Target, a type II toxin-antitoxin system RelE/ParE family toxin from Limosilactobacillus ingluviei: MEVNYYHDQHGKSEIGEFIDRLAHSSQKQDVAVLKKLAYQIELLKGLGTNLGMPQAKFLKGYRHKLWELRPLPERVFYTTWDGKAFLLVSHYTKKQNKTDPRQIERALNLIDDWERRHRNG

Starting design, an 83-residue minibinder: DRLREARRRLVKELGEEGQDLADLMVSLFERASGMPPDEARAFGRQVSRFFTRLASRFFPNNPKARRAIEDYASELESPMERQ

Modelled complex:
């Protein structure tokens, strides 16, 4: 299955900018995160919804189907789009032992925006 | 058995990443066990081919890791024989 990145109406993508930052970093931890993320994106392309823990986690109970990829210490939220592709939406660095509910709500709001701009058009 | 040995080889070559990959493989075995035999066989062949490509791409300079991944995934090609 394909994996696409969320972008806003101006073409800006949080995920695209994140990957670009990691790719231009010489920091060892950033190089490691980029390798993990690339690996997990390939797992997602090849396995689709069969991908699960520990690399990905389904986050049950939200208004959209929502998963997180786990290129630790980062998290990357993603959803299914149009039943045929995955959409990587947003990321955050987990600095605390619990998932921040504001980061989940932010991801859901970005999915709302994406669907409005692509389904209604 | 063969699956325990394959897991040990993954962990030996890849450490924590090998453990995570083995856990993923277990979940794929469980999914295949819930399929009709023809579907399970097709699923196993697709997943095994996928892991062969993945191993080549991400571990090009580690032939022991590549072989460990391929051997573990090849067990999915015969899940209906796991009794």
């Amino acid at each position: 299955m394909e994996v696409n990145y969320y972008h806003d109406q101006h073409g800006k993508s949080e995920i695209g900018e994140f990957i670009d930052r990691l790719a231009h970093s010489s920091q060892k931890q950033d190089v490691a995160v980029l390798k993990k993320l690339a690996y997990q994106i390939e797992l997602l392309k090849g396995l689709g919804t069969n991908l699960g823990m520990p690399q990905a986690k389904f986050l049950k109970g939200y208004r959209h189907k929502l998963w997180e990829l786990r290129p630790l210490p980062e998290r990357v939220f993603y959803t299914t789009w149009d039943g045929k592709a995955f959409l990587l939406v947003s990321h955050y660095t987990k600095k605390q032992n619990k998932t921040d509910p504001r980061q989940i709500e932010r991801a859901l709001n970005l999915i709302d925006d994406w669907e409005r701009r692509h389904r209604n058009g | 058995d063969r699956l325990r040995e394959a897991r040990r080889r993954l962990v030996k070559e890849l450490g924590e990443e090998g453990q995570d990959l083995a856990d993923l493989m277990v979940s794929l075995f469980e999914r295949a066990s819930g399929m009709p035999p023809d579907e399970a066989r097709a699923f196993g062949r697709q997943v095994s081919r996928f892991f062969t490509r993945l191993a080549s791409r991400f571990f090009p300079n580690n032939p022991k890791a590549r072989r460990a991944i391929e051997d573990y995934a090849s067990e999915l090609e015969s899940p209906m024989e796991r009794q």

The site comprised a helical stretch of the target from K35 to L47 and the adjoining loop from N50 to Q55. Binder helix 2 lay mainly along the loop, while helix 3 covered target Y39, E42, L43 and L47. Nothing here was measured: the structures were predicted, and every binding outcome was inferred from them. Each candidate was built from and compared with the best design so far, termed the baseline.

The first candidate, L24→M, V47→L, F50→Y and R57→E, was predicted to weaken binding greatly. It could not be placed reliably on the target, leaving its contacts unknown. Binder R57 had formed a salt bridge with target E42, so glutamate may have turned attraction into repulsion, although the other mutations also altered packing residues.

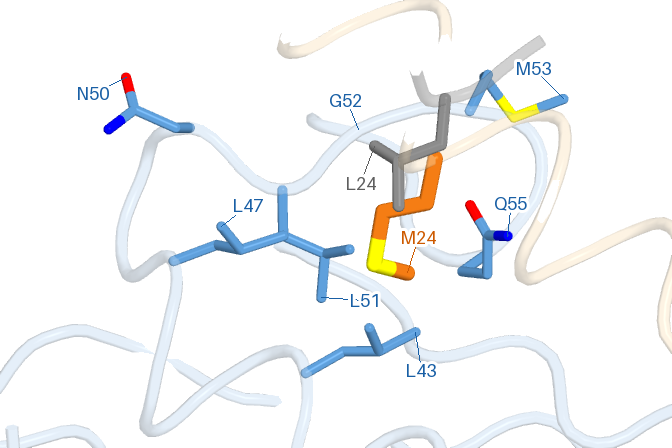
L24→M overlaid on the baseline pose near target L43, L47, L51 and Q55, with the old side chain gray, the new one orange and target residues blue. Each close-up shows one of several predicted models, with close polar atoms joined by dashes; only those that persist from model to model count as bonds in the text.

R31→K, F50→T and S78→E were together predicted to improve binding and were carried forward. Binder K31 kept the hydrogen bond to target N50, and T50 still covered target L43, G46 and L47, though not E42. Binder E78 lay outside the interface. Binder E17 gained packing against target K36 and Y39, and binder Q46 a hydrogen bond to the target G46 backbone, while binder V47 and R57 lost packing. The smaller threonine may have let the helices settle differently.

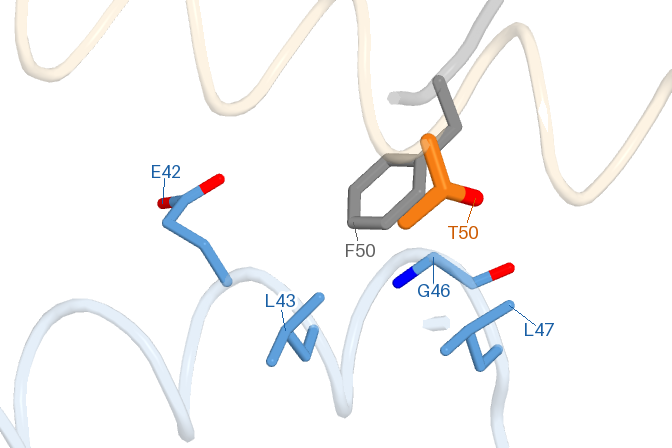
F50→T beside target E42, L43, G46 and L47.

The candidate with L28→K, R57→D and F58→I was far inferior by the score. Binder position 28 traded packing against target L47 and N50 for a hydrogen bond to the N50 backbone, and binder D57 brought a negative charge close to target E42. Binder I58 retained the phenylalanine's partners, making lost hydrophobic cover and charge repulsion the more evident explanations.

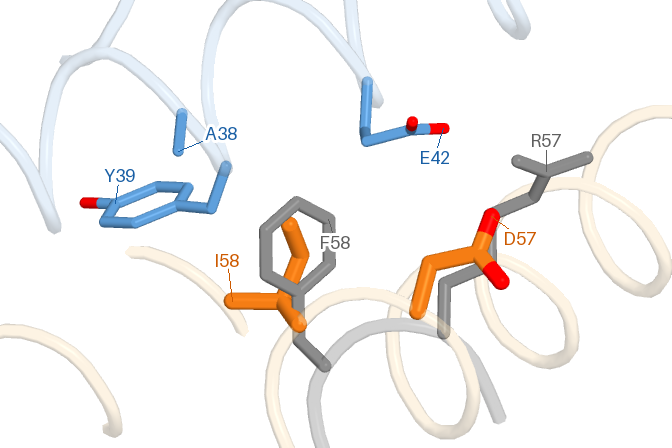
F58→I and R57→D with target A38, Y39 and E42.

Combining D20→E, D23→N, L24→F and F58→Y was predicted to impair binding severely. Binder position 20 lost target P54 and Q55 and only grazed K36, and the hydrogen bond from binder K31 to target N50 disappeared. Both new aromatic residues kept their predecessors' partners, with binder F24 also reaching target L47, but their added bulk may have displaced helix 2.

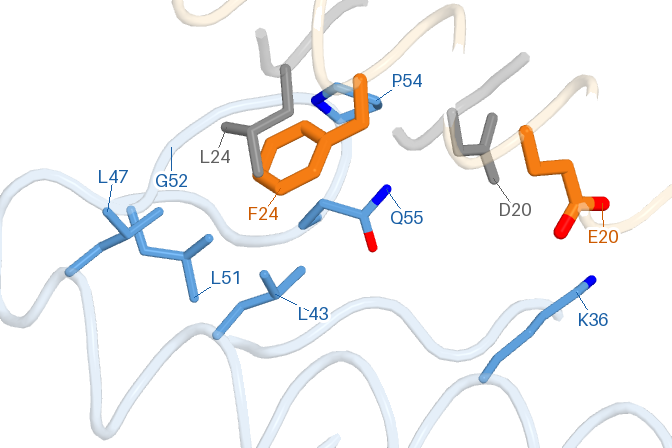
L24→F and D20→E near target K36, L43, L47, L51, P54 and Q55.

E17→Q, D23→Y and F58→L were predicted to be deleterious. Binder Q17 formed a hydrogen bond to target Y39, binder L58 kept the existing partners, and binder Y23 found no lasting contact. However, binder D20 separated from target P54 and Q55, and binder L24 from target L51, suggesting that gains along the target helix did not offset a looser hold on the loop.

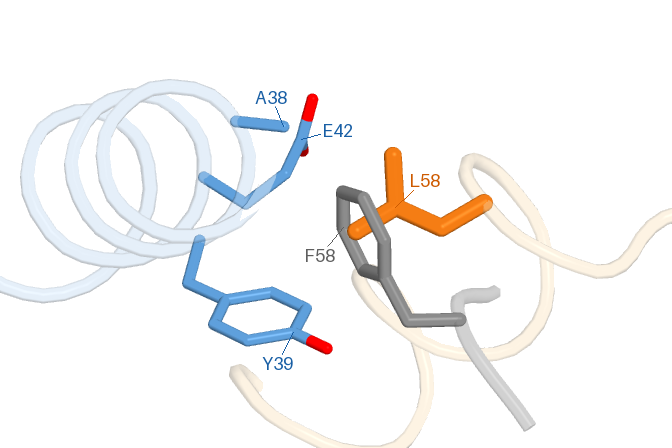
F58→L against target A38, Y39 and E42.

A candidate carrying E17→Q, L24→H and F58→S was predicted to weaken binding substantially. Binder H24 kept target Q55 but lost L43 and L51. Where binder F58 had covered target A38, Y39 and E42, serine merely brushed Y39. These polar replacements probably left two hydrophobic patches poorly covered.

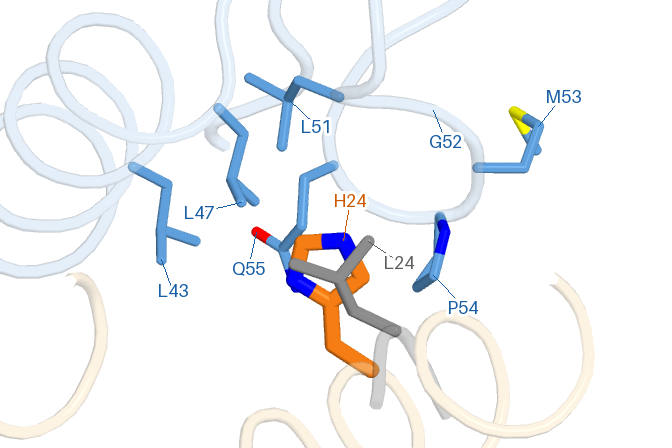
L24→H among target L43, L47, L51 and Q55.

E17→N, D20→L and D23→L were predicted to strengthen binding, and this candidate became the baseline. Binder L20 preserved the packing against target P54 and the backbone hydrogen bond to Q55, while binder L23 now rested against P54, which the aspartate had scarcely reached. Binder N17 retained target Y39 but not K36. Two leucines plausibly suited the nonpolar proline ring better than two carboxylates.

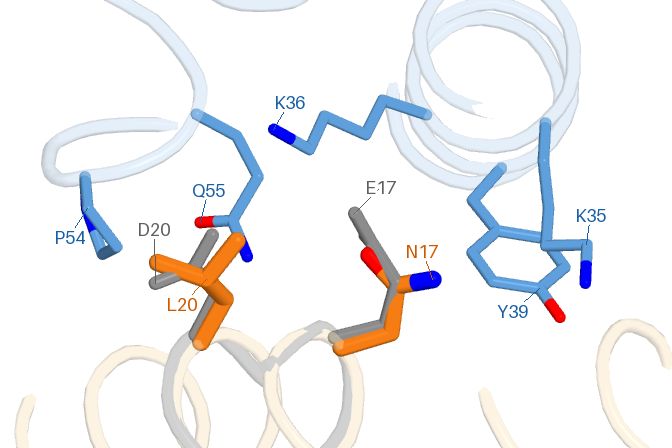
E17→N and D20→L with target K35, K36, Y39, P54 and Q55.

The set F43→H, T50→D, L54→R and F59→L was predicted to be strongly deleterious. No dependable binding mode emerged. In the baseline, binder T50 and L54 had together covered target Y39, L43, G46 and L47, and burying charged groups on this largely nonpolar surface was a likely cost.

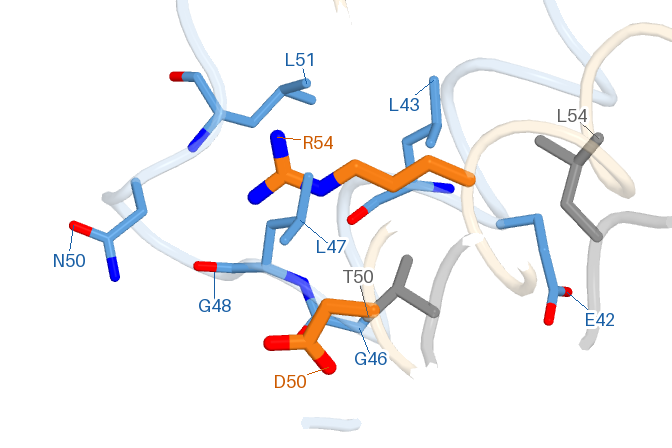
L54→R and T50→D overlaid on the baseline pose near target E42, L43, G46 and L47.

With L23→Y, Q46→S and R53→W, the design was far inferior by the score. Its placement was uncertain, so new contacts could not explain the result. Serine may have been too short to reach the target G46 backbone, and tyrosine too large beside target P54. Binder R53 had only skirted target E42 and G46.

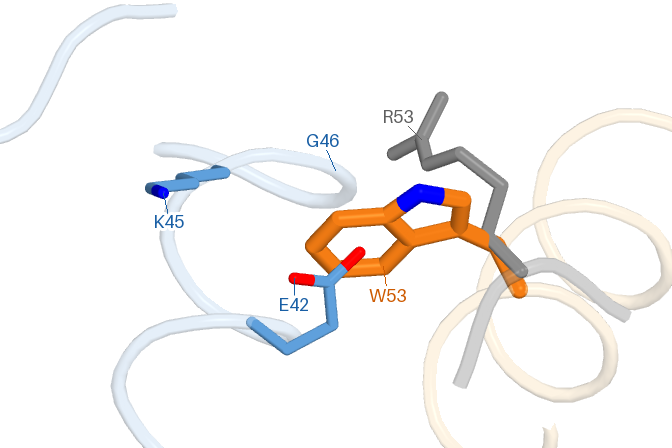
R53→W overlaid on the baseline pose beside target E42, K45 and G46.

N17→L, L24→P, F43→M and R57→F were predicted to impair binding greatly. The complex could not be modelled with confidence. Proline probably disrupted helix 2 where binder L24 had met target L43, L51 and Q55, and phenylalanine could not replace the salt bridge to target E42.

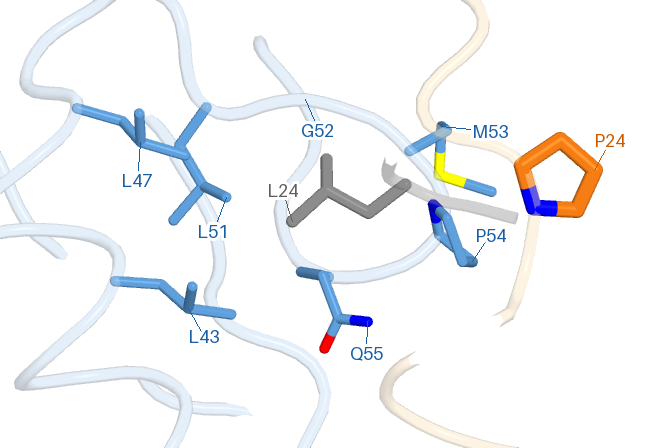
L24→P near target L43, L47, L51 and Q55.

The combination of E16→D, L21→F, L54→E and R57→K was predicted to weaken binding sharply. It yielded no trustworthy pose. Glutamate in place of binder L54 would have put a charge against target Y39 and L43, near the acidic E42. Shortening binder E16 may also have strained its salt bridge with target K36.

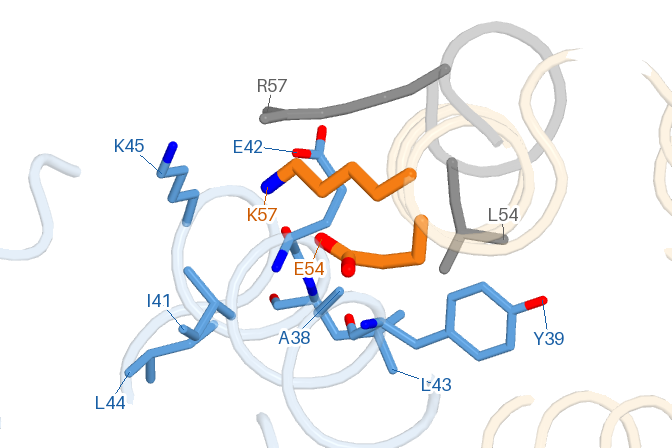
L54→E and R57→K overlaid on the baseline pose near target Y39, E42, L43 and K45.

R7→H, Q46→N, R57→K and M80→I gave a candidate that was superior by the score and replaced the baseline. Binder N46 kept the hydrogen bond to the target G46 backbone, and binder K57 the salt bridge to target E42, still near the like-charged K45. Binder positions 7 and 80 made no persistent contact. Binder L28 gained packing against target N50, while binder T50 lost its hydrogen bond to target G46. These small shifts did not clearly explain the gain.

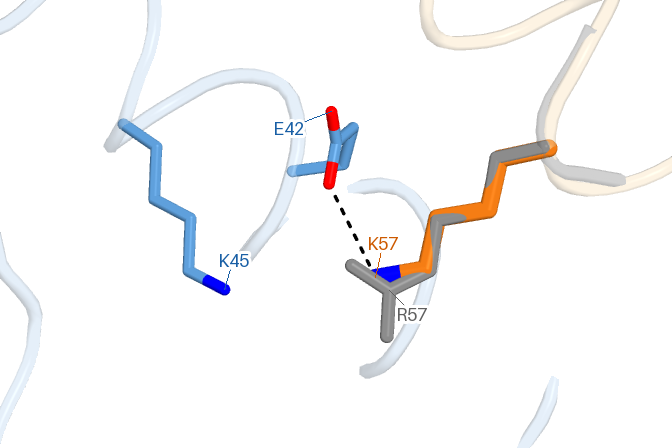
R57→K with target E42 and K45.

Introducing L23→F, K31→M and F58→L was predicted to be highly deleterious. No reliable interface was obtained. Methionine could not reproduce the hydrogen bond from binder K31 to target N50, and the other mutations reshaped side chains that had met target P54 and Y39, so any of them could have contributed.

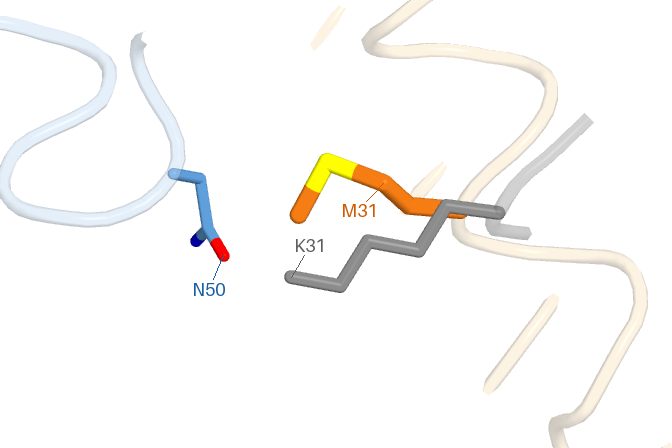
K31→M overlaid on the baseline pose beside target N50.

R4→E, S33→K and L54→F were predicted to be neutral and were not retained. Binder positions 4 and 33 stayed out of the interface. Binder F54 added target E42 to its partners Y39 and L43, but binder L24 and T50 lost target L43, and binder F59 lost target Y39. The ring appeared to gain contact at its neighbours' expense.

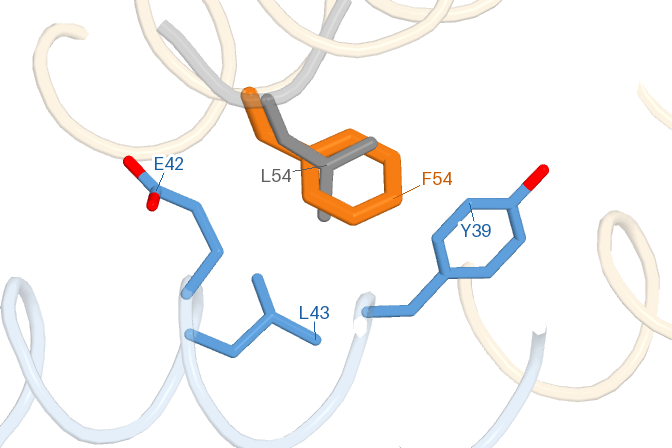
L54→F against target Y39, E42 and L43.

The candidate bearing N17→D, L20→F and L54→Y was markedly inferior by the score. Binder D17 largely withdrew from target Y39, and binder F20 kept target P54 but lost the backbone hydrogen bond to Q55. Although binder Y54 retained the leucine's partners, binder E16 lost its salt bridge and F59 its packing. The larger rings may have prevented close seating.

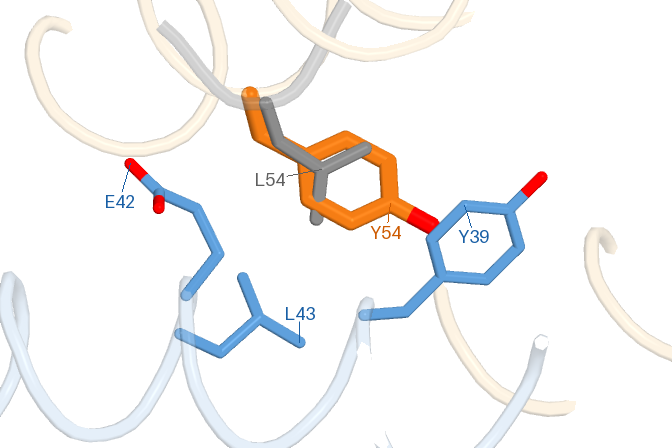
L54→Y against target Y39, E42 and L43.

K57→R, F58→M and F59→I were predicted to impair binding severely. The binder's position on the target was unresolved. Because arginine had occupied position 57 in earlier baselines, the likelier cause was removing both aromatic rings that had met target Y39.

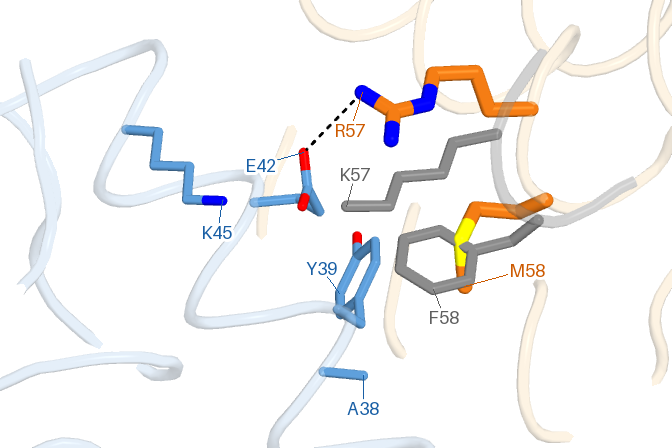
K57→R and F58→M with target A38, Y39, E42 and K45.

E16→F, L20→M and L21→K were predicted to weaken binding greatly. The salt bridge to target K36 vanished, and binder M20 held neither target P54 nor Q55. Binder K21 reached target Y39, but binder N17, L24 and L28 lost target Y39, L51 and N50, respectively, consistent with helix 2 shifting away from the loop.

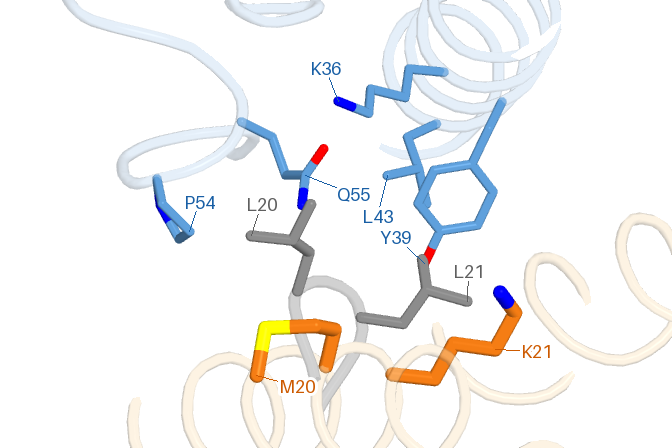
L20→M and L21→K near target K36, Y39, L43, P54 and Q55.

The best design overall was: DRLREAHRRLVKELGENGQLLALLMVSLFEKASGMPPDEARAFGRNVSRTFTRLASKFFPNNPKARRAIEDYASELEEPIERQ

It carried E17→N, D20→L, D23→L, R31→K, Q46→N, F50→T and R57→K at the interface, and R7→H, S78→E and M80→I elsewhere. It was far superior to the starting design by the score, and its interface was predicted with confidence.

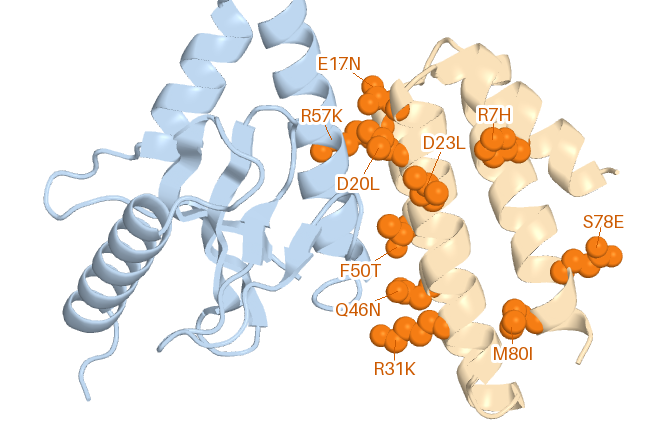
The final complex, with the target pale blue, the binder pale orange and side chains that differ from the start as orange spheres.

No mutation was tested alone, so preferences at single positions remained inferences. On binder helix 2, the predictions favored leucines at 20 and 23 against target P54, and at 24 and 28 over target L43, L47 and L51. Along helix 3 and the following loop, they favored a small threonine at 50, nonpolar F51 and L54 over target L43, and phenylalanines at 58 and 59 against target Y39. Around this core, the preferred polar residues were binder E16 for target K36, N17 for target Y39, K31 for target N50, an amide at 46 for the target G46 backbone, and a basic residue at 57 for target E42. The predictions disfavored candidates with charges at binder positions 28, 50 or 54, an acid at 57, aromatic bulk at 20 or 23, or any of the tested replacements for L24 and F58.